# Mutating a minibinder against gas vesicle protein G1

The surface this binder covers on gas vesicle protein G1, from Halobacterium salinarum, is mostly helical. It combines a hydrophobic stretch near the N-terminus with polar and charged side chains farther along the chain. The 94-residue minibinder meets it with its first and third helices.

Target sequence: MFIIDDLFVSPFFSLLDILQTMALDEMYDTKSIRDDIKENQLLYEVGERSDEEYQQRKQALESQLEMAEQVQEQMRDRMEVKK

Starting binder: SDRDLEYAIMRGMLTYAVGNLKIFHNLIKLIAARSDSSEEISDGNEVVSDIENFISAFAGASDEDLAKLMGDVMKLLTKIYNFLKAHRARKAAQ

The two are predicted to dock like this:
């Protein structure tokens, strides 16, 4: 059993701080995902995509958008004070 | 006792790390889902799996497991750092 001290605690929090900063910098812009959703709809309407391809892409893109919005919410709630 | 205090401190630190790991899990999943690099997709999926396994291991941990989990979390955080660093380098090159 080692004693919790500055030699371990400091690197732990420093690395987490670095990662939090990297995550904030990587915050996804949902615009590109929304643009892809619009493109998929357009290509389906003009006959460039089958029903199956359209539904598969739609489901994947909607899942990605949901995930991106969840990440943004998590980062806003947990990391807001780091600005 | 001193042991009880150390266990409580480790549990607090690991709990704080898990809160952060849940964010990194979702972010890396999204990076992998939108990537056009087979290497980045494979690496991201591995990191996501490692995060899931760590969270599961911590949830079932006894006090005697905590010292090992402290080491494991440092290795995992380093792996996440390397993945995000590589991702940033990839974006900068495009």
């Amino acid at each position: 059993m080692f004693i919790i001290d500055d030699l371990f605690v400091s690197p732990f929090f420093s690395l987490l701080d670095i990662l939090q900063t990297m995550a904030l910098d990587e915050m996804y812009d949902t615009k590109s995902i929304r643009d892809d959703i619009k493109e998929n709809q357009l290509l389906y309407e003009v006959g460039e995509r089958s029903d199956e391809e359209y539904q598969q892409r739609k489901q994947a893109l909607e899942s990605q958008l949901e995930m991106a919005e969840q990440v943004q919410e998590q980062m806003r709630d947990r990391m807001e004070v780091k600005k | 006792s001193d042991r009880d205090l150390e266990y409580a401190i480790m549990r607090g630190m690991l709990t704080y790390a898990v809160g952060n790991l849940k964010i990194f899990h979702n972010l890396i999943k999204l990076i992998a889902a939108r990537s056009d690099s087979s290497e980045e997709i494979s690496d991201g999926n591995e990191v996501v799996s490692d995060i899931e396994n760590f969270i599961s291991a911590f949830a079932g941990a006894s006090d005697e497991d905590l010292a090992k989990l402290m080491g494991d979390v440092m290795k995992l955080l380093t792996k996440i750092y390397n993945f995000l660093k590589a991702h940033r380098a990839r974006k900068a090159a495009q």

All structures and binding effects here are computed predictions, not measurements. Mutations are always in the binder, and each mutant is built from and compared with the baseline, the best design so far.

## R3M and R88Y

Binder Arg3, in helix 1, grazes target Met1, while Arg88, in helix 3, rests on target Met22. The R3M/R88Y mutant shows no predicted gain or loss, and the baseline stands. The methionine packs against target Met1, and the tyrosine hydrogen-bonds to the target backbone at Met22 and Glu26. Extra contacts need not improve a design.

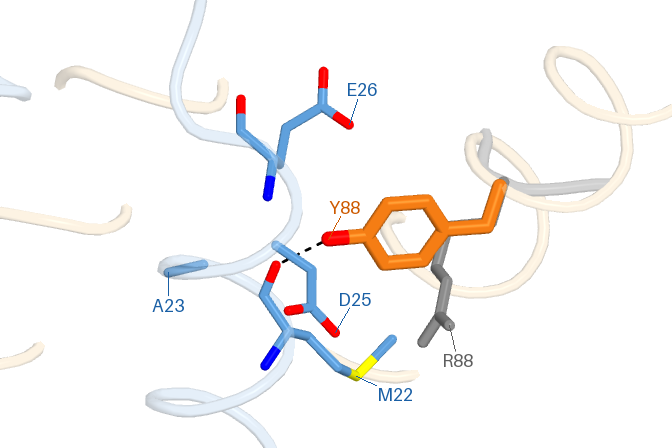
R88Y beside target Met22, Asp25 and Glu26, with the old side chain gray, the new one orange and target residues blue. Throughout, dashed lines are the polar contacts of just the one model drawn; the text counts only contacts that most of the models share.

## N20D

Binder Asn20, in helix 1, touches target Leu16 and hydrogen-bonds to target Gln20. Predicted binding is slightly enhanced by N20D, which enters the baseline. Aspartate keeps those contacts and adds salt bridges to target Arg78 and Lys82. Similar in size to asparagine but negatively charged, it probably complements this basic patch without needing more room.

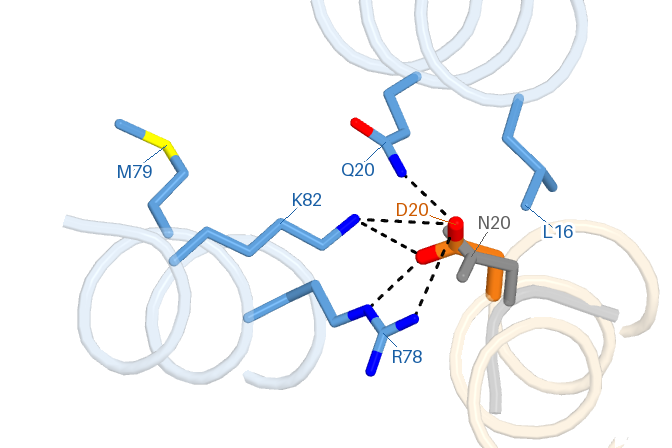
N20D with target Leu16, Gln20, Arg78 and Lys82.

## M13L, N26E and R88W

In binder helix 1, Met13 lies against target Phe8, Val9, Phe12 and Phe13, and Asn26 hydrogen-bonds to target Gln74. Binder Arg88 now pairs with target Asp25. With all three replaced, modelled binding drops, and the mutant is discarded. Leucine reaches only target Phe12 and Phe13, glutamate loses the hydrogen bond, and tryptophan trades the salt bridge for a hydrogen bond to target Glu26. Any of these could contribute.

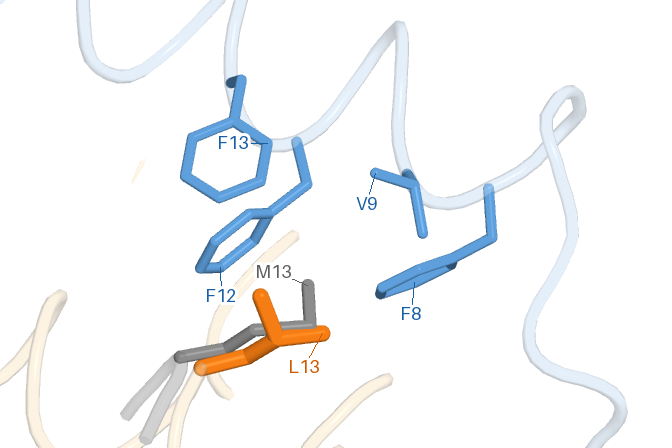
M13L with target Phe8, Val9, Phe12 and Phe13.

## R34H and A67F

Binder Arg34, in helix 1, forms a salt bridge with target Asp36 and a hydrogen bond with target Gln64. Binder Ala67, in helix 3, touches target Phe2. Predicted binding moves downward, so neither mutation stays. Histidine hydrogen-bonds to target Asp36, and phenylalanine meets target Ile3. The shorter, mostly neutral histidine gives up the salt bridge, a plausible cause, though A67F may share the blame.

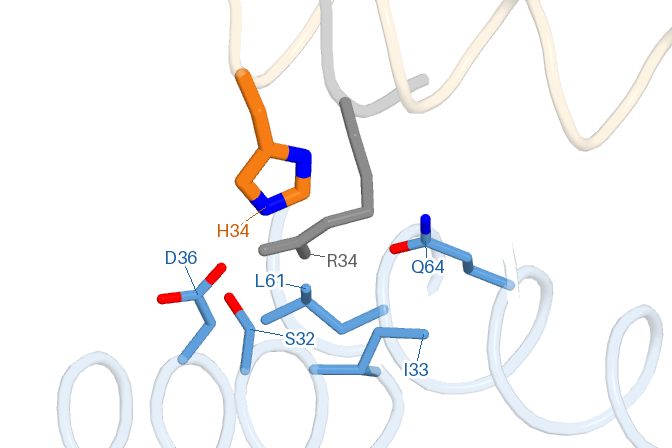
R34H with target Ile33, Asp36, Leu61 and Gln64.

## R3K, M13I and V73A

Binder Arg3 has no steady partner, while binder Met13 and Val73 (helix 3) both meet target Phe12. This mutant is predicted to bind no better and no worse, and is set aside. Isoleucine retains target Val9, Phe12 and Phe13, and alanine still reaches Phe12, suggesting that enough hydrophobic packing survives.

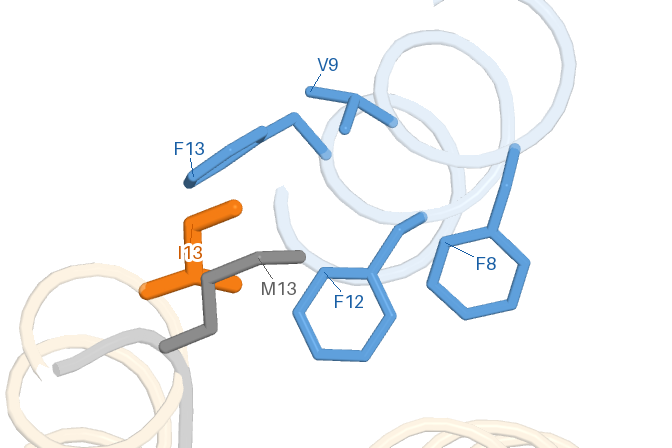
M13I with target Phe8, Val9, Phe12 and Phe13.

## R3E, G19E and A89E

Binder Gly19, in helix 1, just brushes target Arg78, while binder Arg3 and Ala89 (helix 3) make no lasting contact. Computed binding is enhanced by the three glutamates, and all are carried forward. The contacts are essentially unchanged and do not explain the gain.

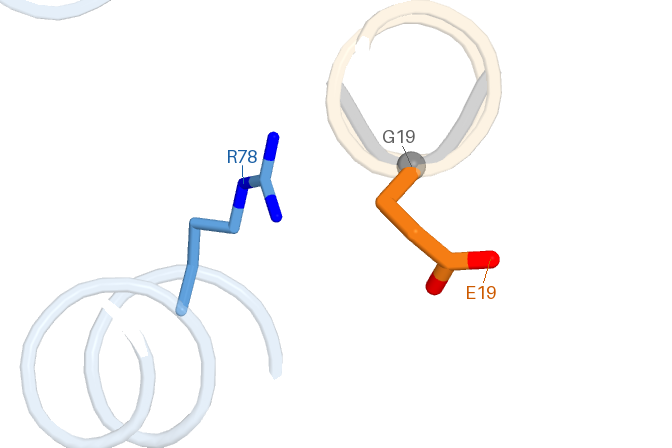
G19E beside target Arg78.

## T78Y

Binder Thr78, in helix 3, skims target Leu15. With T78Y, modelled binding holds steady, and threonine stays. The larger ring does pack against the leucine, but this added contact appears to be worth little.

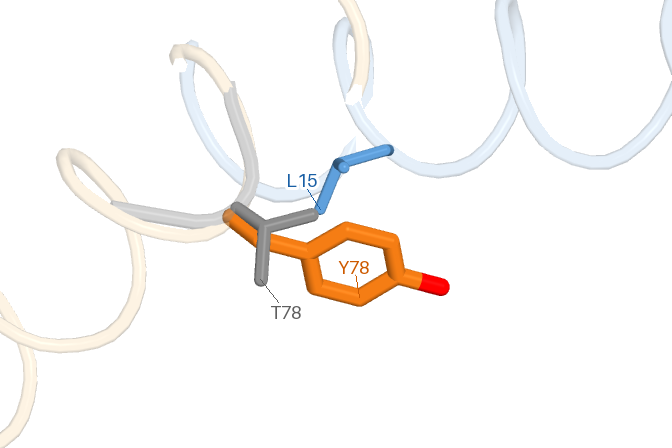
T78Y beside target Leu15.

## K68S and L84F

In binder helix 3, Lys68 has no stable partner and Leu84 rests on target Met22. Predicted binding moves neither way, leaving the baseline in place. Phenylalanine additionally reaches target Leu19, so this hydrophobic spot seems to accept a ring without rewarding it.

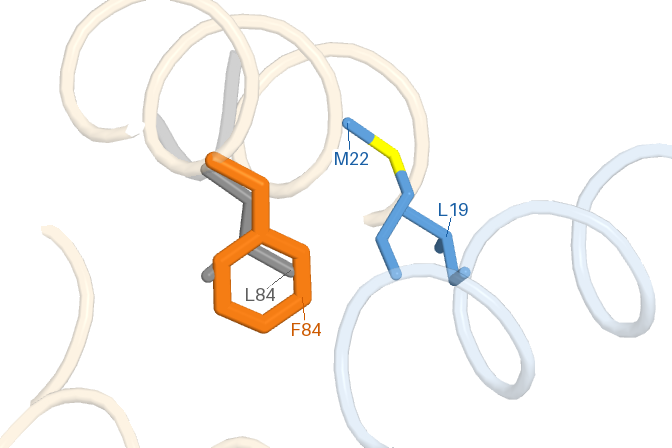
L84F with target Leu19 and Met22.

## S38K and T78I

Binder Ser38, in helix 2, makes no steady contact, and binder Thr78 lies at the edge of target Leu15. The S38K/T78I mutant is predicted to bind slightly better and becomes the baseline. Lysine finds no partner and isoleucine still only skims the leucine, leaving the small gain unexplained.

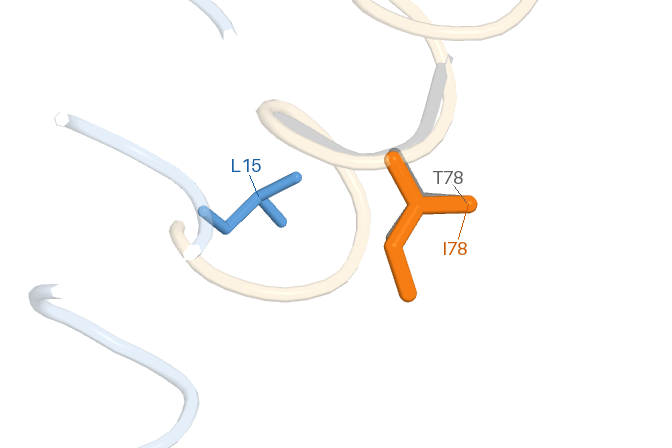
T78I beside target Leu15.

## E19G and L84F

Binder Glu19 now leans on target Arg78, and binder Leu84 on target Met22. Predicted binding is essentially unaffected by the pair, which is not kept. Glycine loses most of the arginine contact, while phenylalanine again reaches target Leu19. Since the earlier mutant carrying L84F was also neutral, this glutamate is probably dispensable.

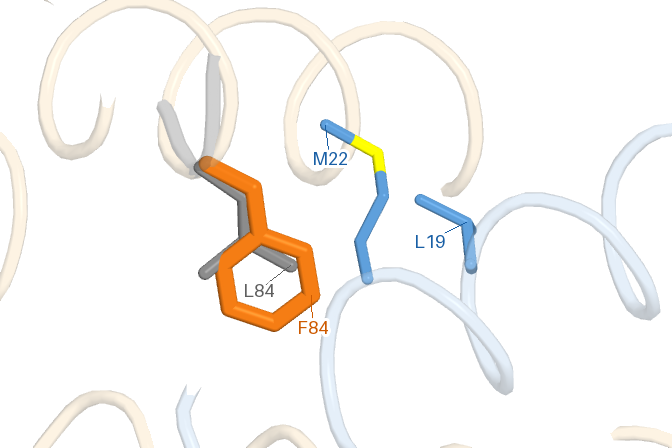
L84F with target Leu19 and Met22.

## A17G and K85E

Binder Ala17, in helix 1, sits against target Phe12, and binder Lys85, in helix 3, grazes target Met22. With both mutations, modelled binding rises slightly, and they join the baseline. Neither new residue makes more than glancing contact, and binder Met13 loses target Phe8, so the contacts offer no clear reason.

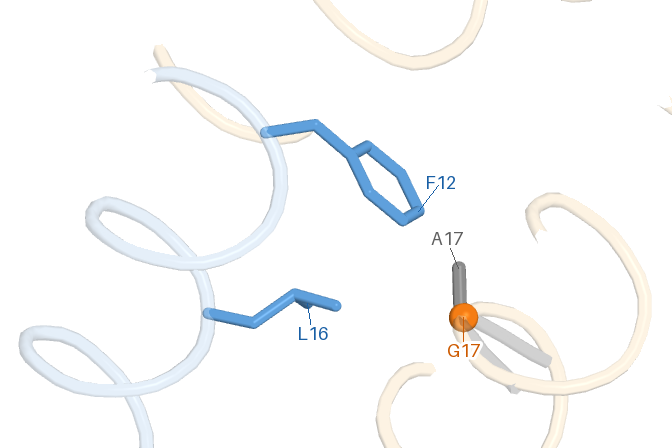
A17G with target Phe12 and Leu16.

## D20N and I78T

Binder Asp20 forms salt bridges with target Arg78 and Lys82, while binder Ile78 scarcely reaches target Leu15. Restoring both starting residues sends predicted binding downward, and the baseline stands. Asparagine hydrogen-bonds to target Gln20 but loses the salt bridges. That is the likelier cause, since threonine makes the same faint contact as isoleucine.

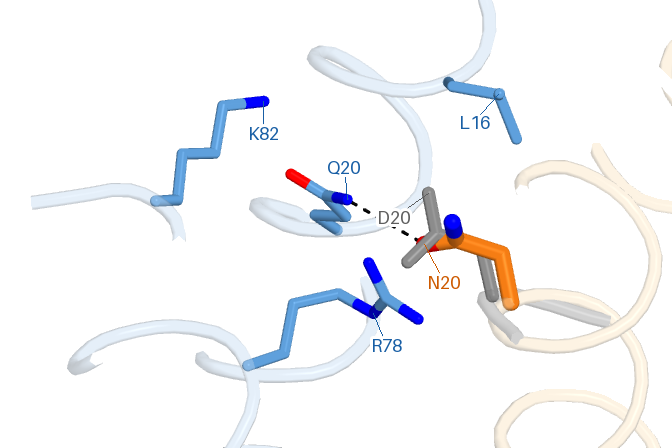
D20N with target Leu16, Gln20, Arg78 and Lys82.

## D20N

Here only binder Asp20, the partner of target Arg78 and Lys82, changes. The D20N mutant is predicted to bind worse and is dropped. The salt bridges vanish, and binder Tyr16, one helical turn away, loses its hold on the same target residues. This isolates position 20 and suggests that a hydrogen bond to target Gln20 cannot replace charge pairing.

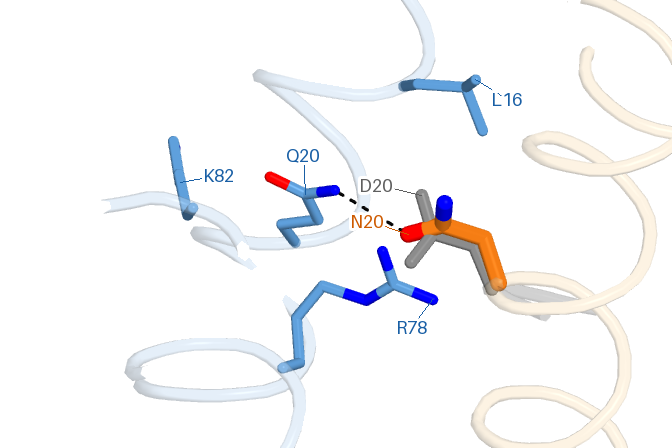
D20N with target Leu16, Gln20, Arg78 and Lys82.

## E19D and N26I

Binder Glu19 lies against target Arg78, and binder Asn26 hydrogen-bonds to target Gln74. Computed binding is little affected by these mutations, and neither is retained. The new aspartate pairs with target Arg78, while isoleucine exchanges the hydrogen bond for packing against target Met67 and Val71. Binder Asp20 loses its bridge to target Lys82, so gains and losses may cancel.

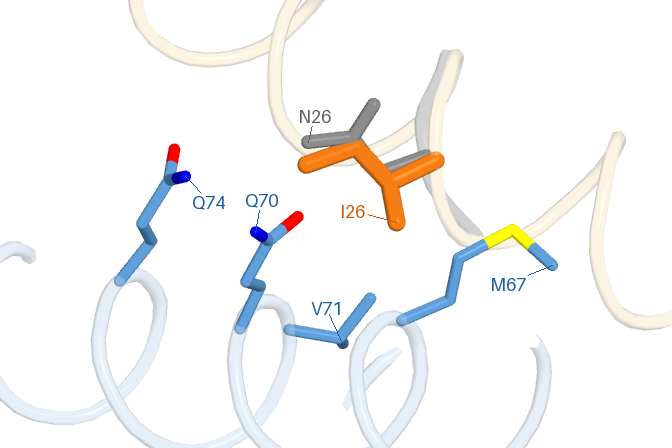
N26I with target Met67, Gln70, Val71 and Gln74.

## D20K and E85K

Binder Asp20 pairs with the target's basic patch, whereas binder Glu85 only brushes target Met22. With both charges reversed, modelled binding falls sharply, and the mutant is rejected. Binder Lys20 hydrogen-bonds to target Gln20 but puts positive charge beside target Arg78. Repulsion on top of lost salt bridges probably explains the large fall, although E85K may contribute.

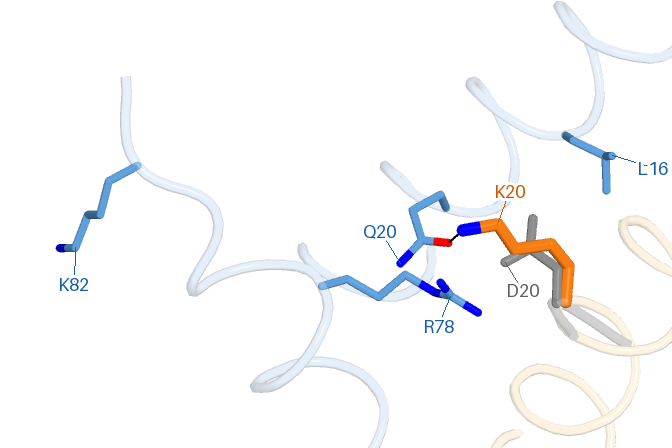
D20K with target Leu16, Gln20, Arg78 and Lys82.

## G17A, D20N and I80T

In the binder, Gly17 grazes target Phe12 and Leu16, Asp20 engages the basic patch, and Ile80, in helix 3, meets target Leu19. The predicted direction for binding is downward, so the baseline remains. Alanine regains packing against target Phe12 and threonine still touches target Leu19, but the salt bridges are gone. D20N alone could account for the loss.

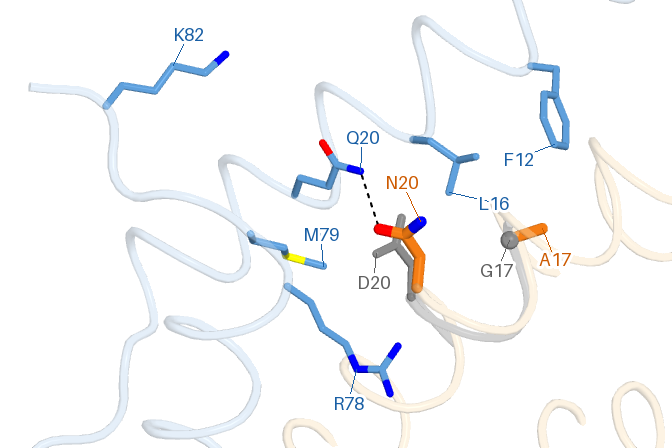
D20N and G17A with target Phe12, Leu16, Gln20, Arg78 and Lys82.

## D20N and L84F

Binder Asp20 bridges to target Arg78 and Lys82, and binder Leu84 contacts target Met22. The D20N/L84F mutant is expected to bind worse and is discarded. Phenylalanine again adds packing against target Leu19, which apparently cannot compensate for the missing charge.

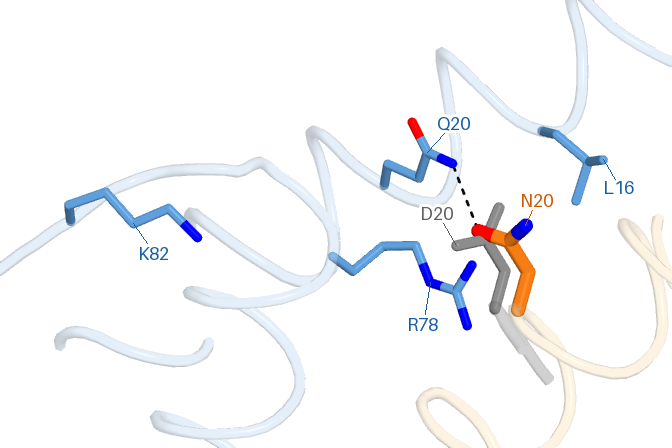
D20N with target Leu16, Gln20, Arg78 and Lys82.

## D20N and K38S

Binder Asp20 faces the basic patch, while binder Lys38 has no lasting target contact. Predicted binding is diminished by replacing them, and neither mutation is kept. Serine also finds no partner, whereas asparagine forfeits the salt bridges, pointing again to position 20.

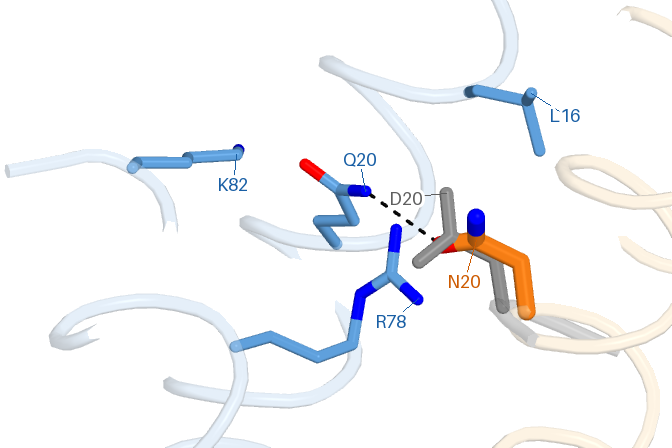
D20N with target Leu16, Gln20, Arg78 and Lys82.

## The resulting design

The best design carries R3E, A17G, G19E, N20D, S38K, T78I, K85E and A89E. It is predicted to bind far better than the starting binder, with a confidently modelled interface.

Final binder: SDEDLEYAIMRGMLTYGVEDLKIFHNLIKLIAARSDSKEEISDGNEVVSDIENFISAFAGASDEDLAKLMGDVMKLLIKIYNFLEAHRERKAAQ

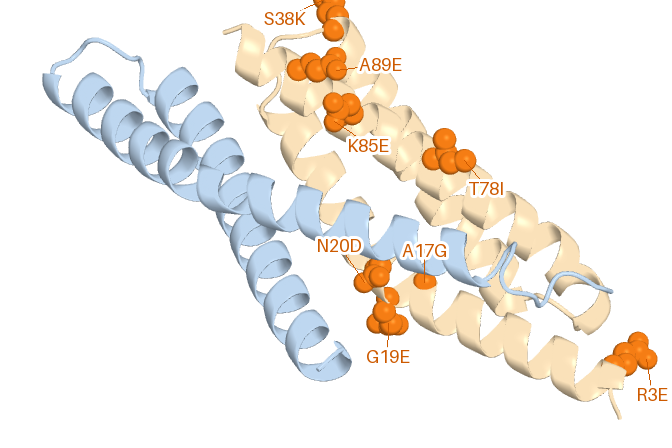
The final complex, with the target pale blue, the binder pale orange and side chains that differ from the start as orange spheres.

## What this target wants

The predictions most clearly favor aspartate at binder position 20, opposite target Arg78 and Lys82, with binder Tyr16 packed alongside. They also favor the grouped mutations that brought glutamates to binder positions 3, 19, 85 and 89, though none earns individual credit.

The modelled hydrophobic interface rests on binder Met13, Phe24, Met74, Leu77, Ile80, Tyr81 and Leu84, nonpolar or aromatic side chains covering the target face around Phe12, Leu19 and Met22. Binder Ile23 and Leu30 cover target Met75 and Met67, and binder Arg34 and Lys91 supply positive partners for target Asp36 and Glu26. Many of these positions are never varied, so their roles are inferred from contacts alone.

Aromatic bulk at binder positions 78, 84 and 88 brings no evident predicted benefit, and giving up the Arg34 salt bridge looks risky. Above all, the predictions argue against neutralizing or reversing the negative charge at binder position 20.